# Side-chain swaps in a nanobody against a Geothrix heavy-metal-associated domain-containing protein

Target, a heavy-metal-associated domain-containing protein from Geothrix: MSSSITLSVPTMTCGHCVSTIRKALLGLGLAEARIDLKAKEVRIAAPASAVPGVLAALSAEGYPATTL

Starting nanobody, numbered sequentially along the chain: EVQLVESGGGTVQPGGSLRLSCEVSGTSIIILRAGWDRQAPGKQRELVATIYIVGKIEYADSVKGRFAISRDKDKNTVYLEMNNLKPEDTAVYYCDVLSYDLRTGAIAHSWGQGTQVTVSS

The two are predicted to dock like this:
Amino acid sequence: MSSSITLSVPTMTCGHCVSTIRKALLGLGLAEARIDLKAKEVRIAAPASAVPGVLAALSAEGYPATTL
Amino acid sequence: EVQLVESGGGTVQPGGSLRLSCEVSGTSIIILRAGWDRQAPGKQRELVATIYIVGKIEYADSVKGRFAISRDKDKNTVYLEMNNLKPEDTAVYYCDVLSYDLRTGAIAHSWGQGTQVTVSS
Repeated sequence: MSSSITLSVPTMTCGHCVSTIRKALLGLGLAEARIDLKAKEVRIAAPASAVPGVLAALSAEGYPATTL
Repeated sequence: EVQLVESGGGTVQPGGSLRLSCEVSGTSIIILRAGWDRQAPGKQRELVATIYIVGKIEYADSVKGRFAISRDKDKNTVYLEMNNLKPEDTAVYYCDVLSYDLRTGAIAHSWGQGTQVTVSS
């Protein structure tokens, strides 16, 4: 069951950050993720069981995230 | 280090079925994306099927409706069920895995050694 999940990504400060994050999310099957640079937030549609892997992948790219 | 063990290949008649398995070694590994590529003699390697950590599945048009990919989270194993096989499915099939190592924080893209599938009349 997928749900809308908002992630806080405080280290996302520039357009290059957005590109890196989008590429990582695309590799996880999250092509339709919404990235809000101003709010430093990422909204995804994913099952709850996938969230730890999504967080781990973002952390590996230098973008530790938390769920809101 | 991630190691992949493919099995299940072989020779079958047209219309036959095979089930490929790919075991991903490691207790500290999260599979972010896994799937199967294939390469026939004289042709470019092509993506066959992919399953993502979020549950999304994608198939090449040539296998849609005939092949089914799945995974067993408990065993870190990915399966490809191949039904109604045709001579054009003859190829070496490679397991293709993107993984995250919880111990090191590293992301790795790995391929297996390949398993031969032959469909002949």

All structures here are computer models of the target with its binder, and every binding outcome is a prediction drawn from them, not a measurement.

## Trial 1: Phenylalanine in place of Val54

Phenylalanine in place of the binder's Val54, in CDR2, was predicted to diminish binding. Valine had rested against the target's loop residues Gly29 and Leu30, whereas the variant could not be placed reliably on the target. A rigid aromatic ring may have been too bulky beside this loop. The starting design remained the baseline.

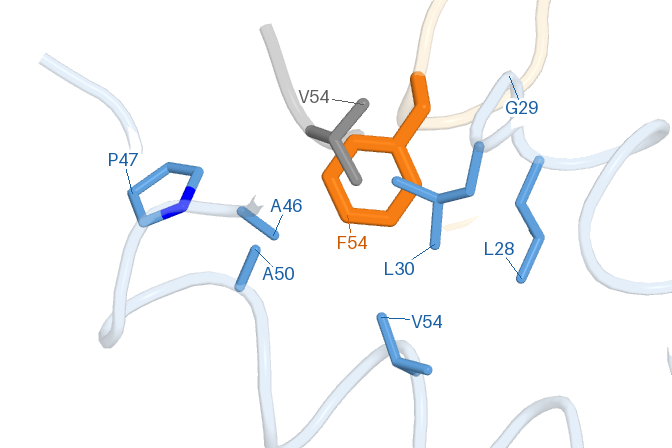
Phenylalanine (orange) in place of Val54 (gray), with target residues including Gly29, Leu30 and Pro47 in blue. Only one of the repeated predictions is pictured each time, with dashes for its possible hydrogen bonds; the description keeps to bonds found in a majority of the models.

## Trial 2: Phenylalanine in place of Leu32

Predicted binding diminished with phenylalanine at the binder's position 32, in CDR1. Leucine had touched the target's helical residues Leu28 and Gly53, and the variant's orientation was uncertain. Glycine lets a neighboring side chain approach a helix closely, perhaps leaving too little room for a ring. Leu32 stayed.

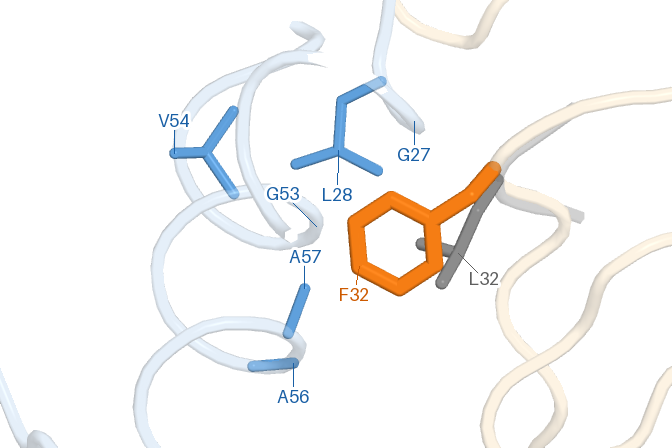
Phenylalanine in place of Leu32, with the variant overlaid on the earlier design's pose, near target Leu28, Gly53 and Ala57.

## Trial 3: Serine in place of Ile53, leucine in place of Tyr100

Together, serine at binder position 53 (CDR2) and leucine at 100 (CDR3) were predicted to diminish binding. Ile53 had met the target's Leu28 and Ala50, and Tyr100 its Ala56. No dependable complex emerged after the swaps. Both reduced the side-chain surface available to cover these nonpolar residues, but their effects could not be separated, and neither was kept.

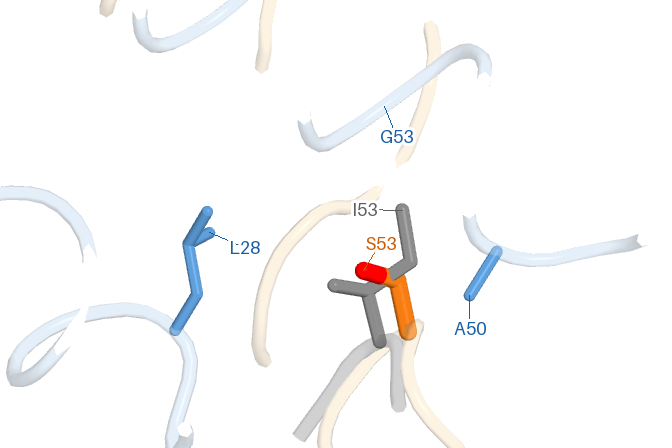
Serine in place of Ile53, beside target Leu28, Ala50 and Gly53.

## Trial 4: Asparagine in place of Leu98

Asparagine in place of the binder's Leu98, in CDR3, was predicted to boost binding. Neither residue touched the target consistently, so the contacts did not explain the gain. A polar side chain may have favored a useful shape of the binder's loop. This variant became the baseline.

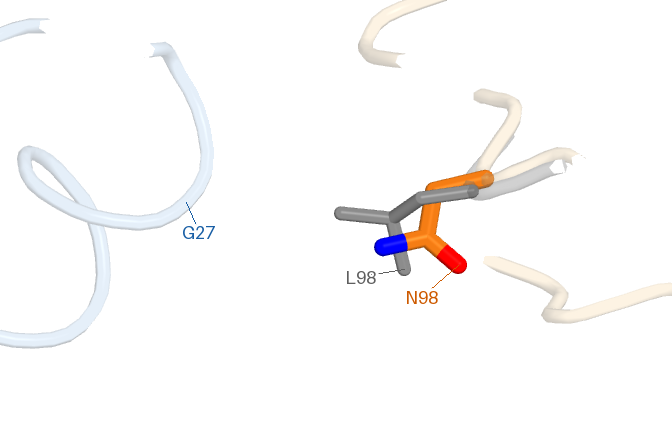
Asparagine in place of Leu98, shown with target Gly27.

## Trial 5: Leucine in place of Ile53

Moving from isoleucine to leucine at binder position 53 diminished predicted binding. In the baseline, Ile53 lay against the target's Leu28, Ala50 and Gly53. Leucine traded Ala50 for the target's Val54, while the binder's own Val54 gained a backbone-to-backbone hydrogen bond with target Leu28. The two side chains are the same size but branch at different carbons, so shape apparently mattered more than the added bond. Isoleucine was retained.

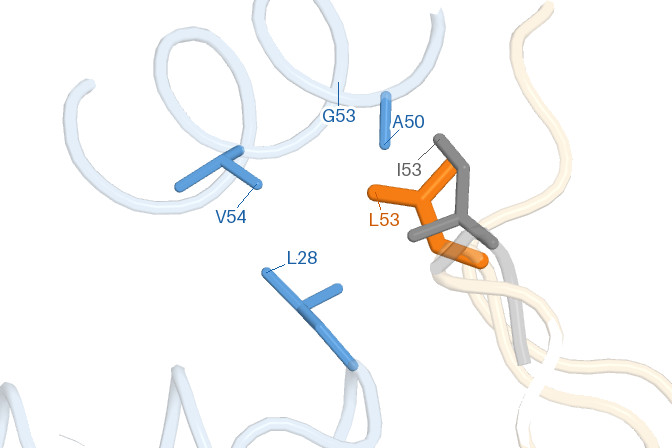
Leucine in place of Ile53, among target Leu28, Ala50, Gly53 and Val54.

## Trial 6: Isoleucine in place of Val54

With isoleucine in place of the binder's Val54, the models predicted a boost in binding. The partners on the target remained Gly29 and Leu30. Isoleucine keeps valine's branch next to the backbone and adds one carbon, which plausibly filled the space along this loop more snugly. The swap joined Asn98 in the baseline.

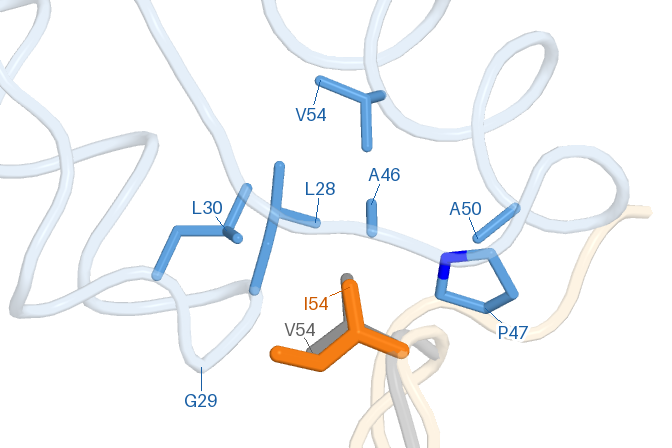
Isoleucine in place of Val54, near target Gly29, Leu30 and Pro47.

## Trial 7: Arginine in place of Asn98, lysine in place of Gly105

Arginine at 98 and lysine at 105, both in the binder's CDR3, were jointly predicted to boost binding. Position 98 still had no persistent partner on the target, and lysine, like glycine before it, only grazed target Ala60. The added positive charge or an altered loop shape might have helped, but the contacts showed no cause, and neither swap could be credited alone. Both entered the baseline.

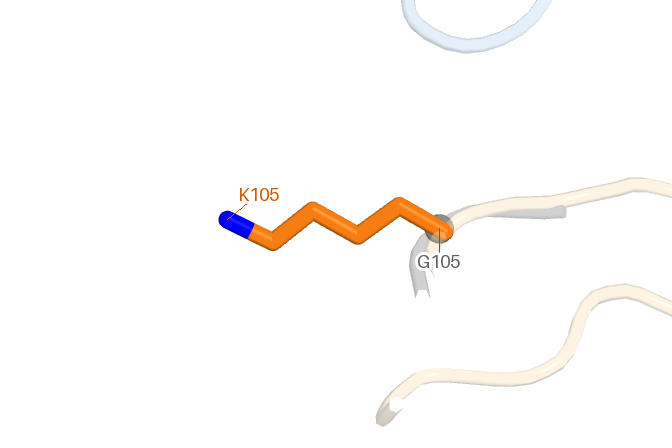
Lysine in place of Gly105, with no target residue near enough to draw.

## Trial 8: Arginine in place of Lys56 and of Tyr100

Arginines at binder positions 56 (CDR2) and 100 (CDR3) were predicted to diminish binding sharply. Lys56 had leaned on target Gly29, and Tyr100 by now covered target Ala56 and Ala60. The variant had no well-defined position on the target. Two alanines offer a charged group little, making the loss of tyrosine a plausible cause, though the swap at 56 could also have been responsible. Both were discarded.

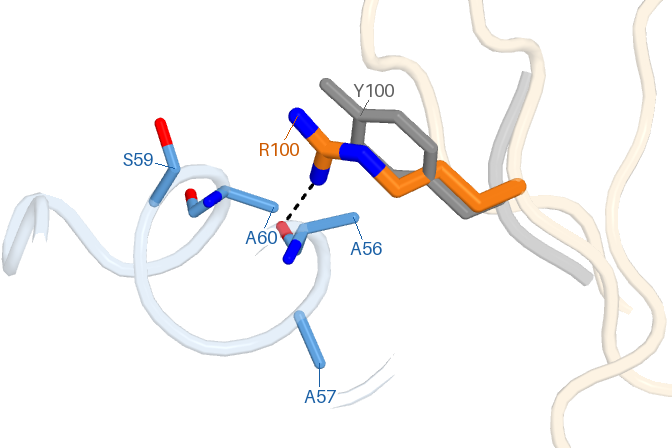
Arginine in place of Tyr100, alongside target Ala56, Ala57, Ser59 and Ala60.

## Trial 9: Leucine in place of Ile57

Leucine in place of the binder's Ile57, in CDR2, left predicted binding about the same. Neither side chain made lasting contact with the target, which probably explained why branching mattered less here than at position 53. The baseline kept Ile57.

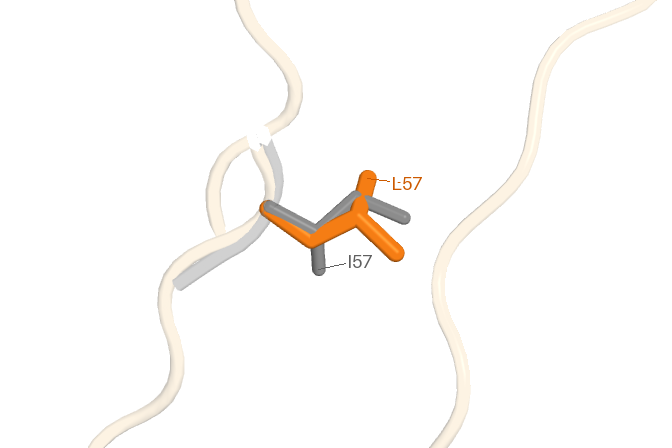
Leucine in place of Ile57, with no target residue within drawing range.

## Trial 10: Phenylalanine in place of Ile53

The prediction for phenylalanine at binder position 53 was greatly diminished binding. Isoleucine's fit against target Leu28, Ala50 and Gly53 gave way to an uncertain arrangement of the two proteins. Phenylalanine is also hydrophobic, but its broad ring probably could not settle among these helical residues. The swap was dropped.

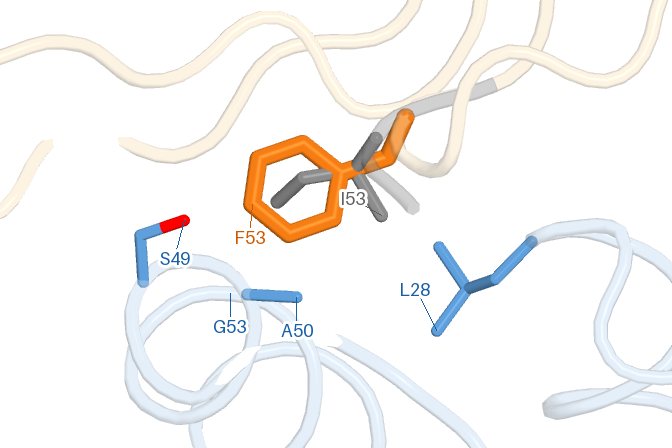
Phenylalanine in place of Ile53, next to target Leu28, Ser49, Ala50 and Gly53.

## Trial 11: Glutamate in place of Ala108

Predicted binding was essentially unchanged by glutamate at the binder's position 108, in CDR3. Like alanine, it did not regularly reach the target, so its negative charge presumably had little to attract or repel there. Ala108 stayed in the baseline.

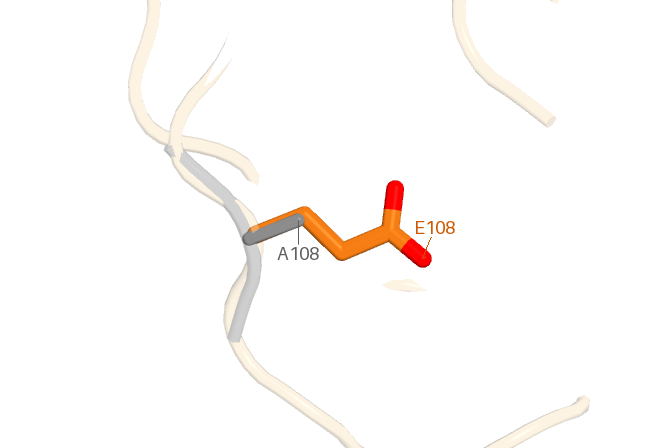
Glutamate in place of Ala108, with no target residue close enough to show.

## Trial 12: Valine in place of Ile53

Valine in place of the binder's Ile53 was predicted to diminish binding. One carbon shorter, it held on to target Leu28 but no longer reached Ala50 or Gly53. Elsewhere, binder Ile54 picked up target Ala50, while binder Leu32 lost target Ala57. Sharing isoleucine's branch point was apparently not enough without its length, and Ile53 remained.

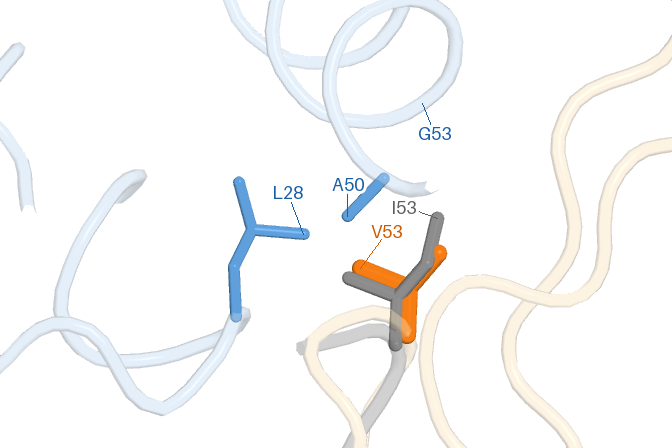
Valine in place of Ile53, shown with target Leu28, Ala50 and Gly53.

## Trial 13: Leucine in place of Tyr52

Leucine at the binder's position 52, in CDR2, was expected to diminish binding substantially. Tyrosine had spanned target Gly27, Leu28 and Gly29, where a helix runs into a loop, but leucine touched only Leu28. Binder Lys56 also lost target Gly29, and binder Leu32 and Ile107 both lost target Ala57. A flat ring can lie along the backbone that glycines leave exposed, and this may have steadied the whole interface. Tyrosine was kept.

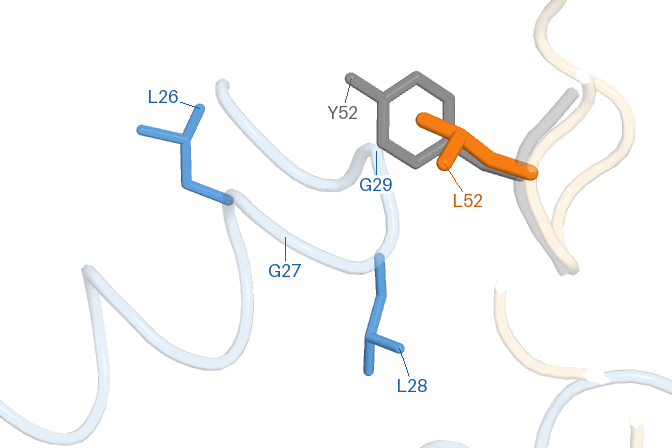
Leucine in place of Tyr52, beside target Leu26, Gly27, Leu28 and Gly29.

## Trial 14: Phenylalanine in place of Tyr52

Phenylalanine in place of the binder's Tyr52 made little difference to predicted binding. It covered the same target residues, Gly27, Leu28 and Gly29. Since it lacks only tyrosine's hydroxyl, the ring appeared to do the work. With no clear gain, the baseline was unchanged.

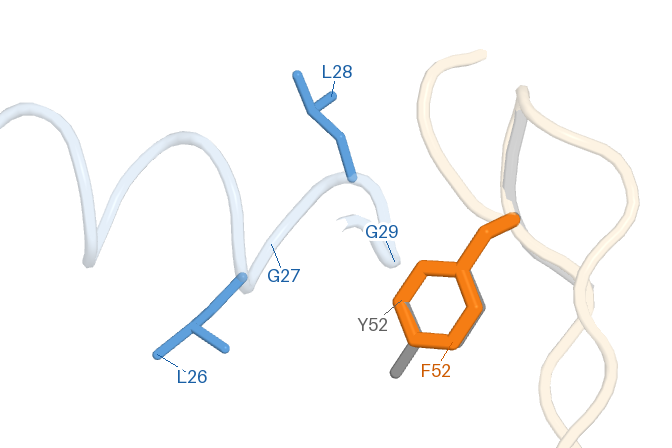
Phenylalanine in place of Tyr52, near target Leu26, Gly27, Leu28 and Gly29.

## Trial 15: Threonine in place of Tyr52

Threonine at binder position 52 greatly diminished predicted binding. Where tyrosine had stretched from target Gly27 to Gly29, this variant yielded no trustworthy fit. Threonine offers a hydroxyl but no broad, flat face, again suggesting that the ring was what counted. It was not carried forward.

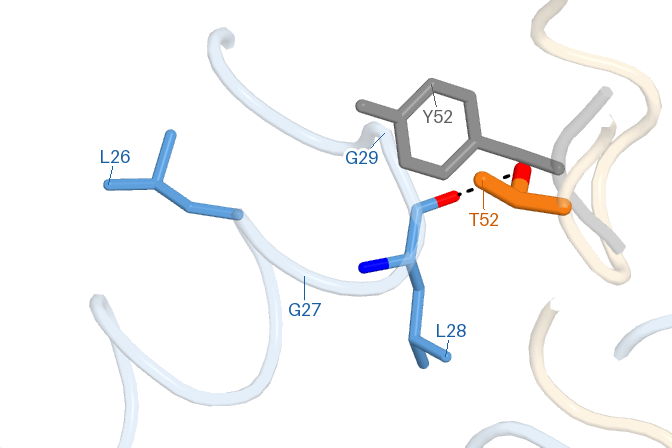
Threonine in place of Tyr52, with target Leu26, Gly27, Leu28 and Gly29.

## Trial 16: Histidine in place of Ile53

For histidine at the binder's position 53, the models predicted severely diminished binding. Isoleucine had nestled against target Leu28, Ala50 and Gly53, but the variant's placement was unresolved. Histidine probably shared phenylalanine's awkward shape here, while also bringing polar nitrogens to a largely nonpolar patch. The baseline retained isoleucine.

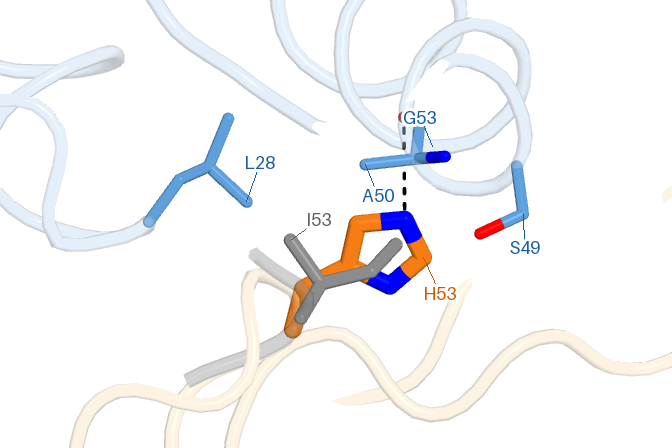
Histidine in place of Ile53, among target Leu28, Ser49, Ala50 and Gly53.

## Trial 17: Methionine in place of Ile54

Methionine in place of the binder's Ile54 was predicted to diminish binding markedly. In the baseline, isoleucine touched target Pro47 as well as Gly29 and Leu30. With methionine, no convincing complex was found. Like phenylalanine, it is longer and lacks a branch next to the backbone, so this site seemed to prefer the compact shape of valine and isoleucine. Ile54 stayed.

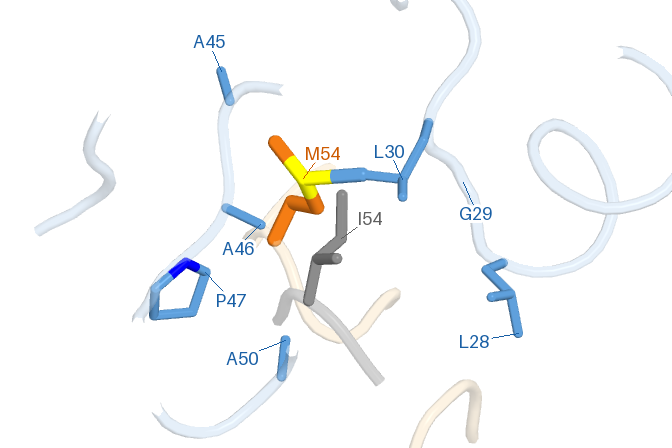
Methionine in place of Ile54, near target Gly29, Leu30, Pro47 and Ala50.

## The resulting design

The best design overall was the baseline established in trial 7: EVQLVESGGGTVQPGGSLRLSCEVSGTSIIILRAGWDRQAPGKQRELVATIYIIGKIEYADSVKGRFAISRDKDKNTVYLEMNNLKPEDTAVYYCDVRSYDLRTKAIAHSWGQGTQVTVSS

It carried isoleucine in place of Val54, arginine in place of Leu98 and lysine in place of Gly105. Its interface was modeled with confidence, and its predicted binding was far stronger than that of the starting nanobody.

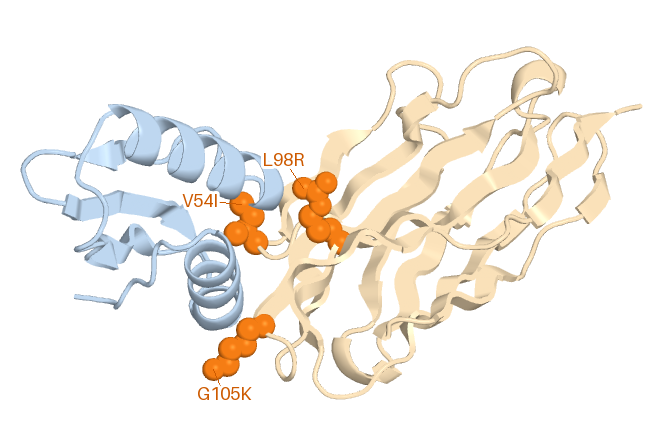
The whole final complex, with the target in pale blue, the binder in pale orange and side chains that differ from the start as orange spheres.

## What this target wants from a binder

The predictions favored close, mostly nonpolar packing, with CDR2 especially sensitive to shape. Binder position 52 needed an aromatic ring, tyrosine or phenylalanine, across target Gly27, Leu28 and Gly29. At 53, isoleucine fitted target Leu28, Ala50 and Gly53 better than any replacement tried. At 54, a compact branched side chain, preferably isoleucine, suited target Gly29, Leu30 and Pro47.

Around this core, binder Lys56 met target Gly29. Binder Ile30 and Leu32 covered target Gly53, with Leu32 also reaching Leu28 and Ala57. In CDR3, Tyr100 and Ile107 lay over the target's helical Ala56, Ala57 and Ala60. The models also favored Arg98 with Lys105, though no direct contact explained why.

The predictions argued against small or aliphatic residues at binder position 52, rings at 32, 53 or 54, leucine or valine at 53, and methionine at 54. Tyr100 seemed safest left alone, although it was only ever replaced alongside another swap.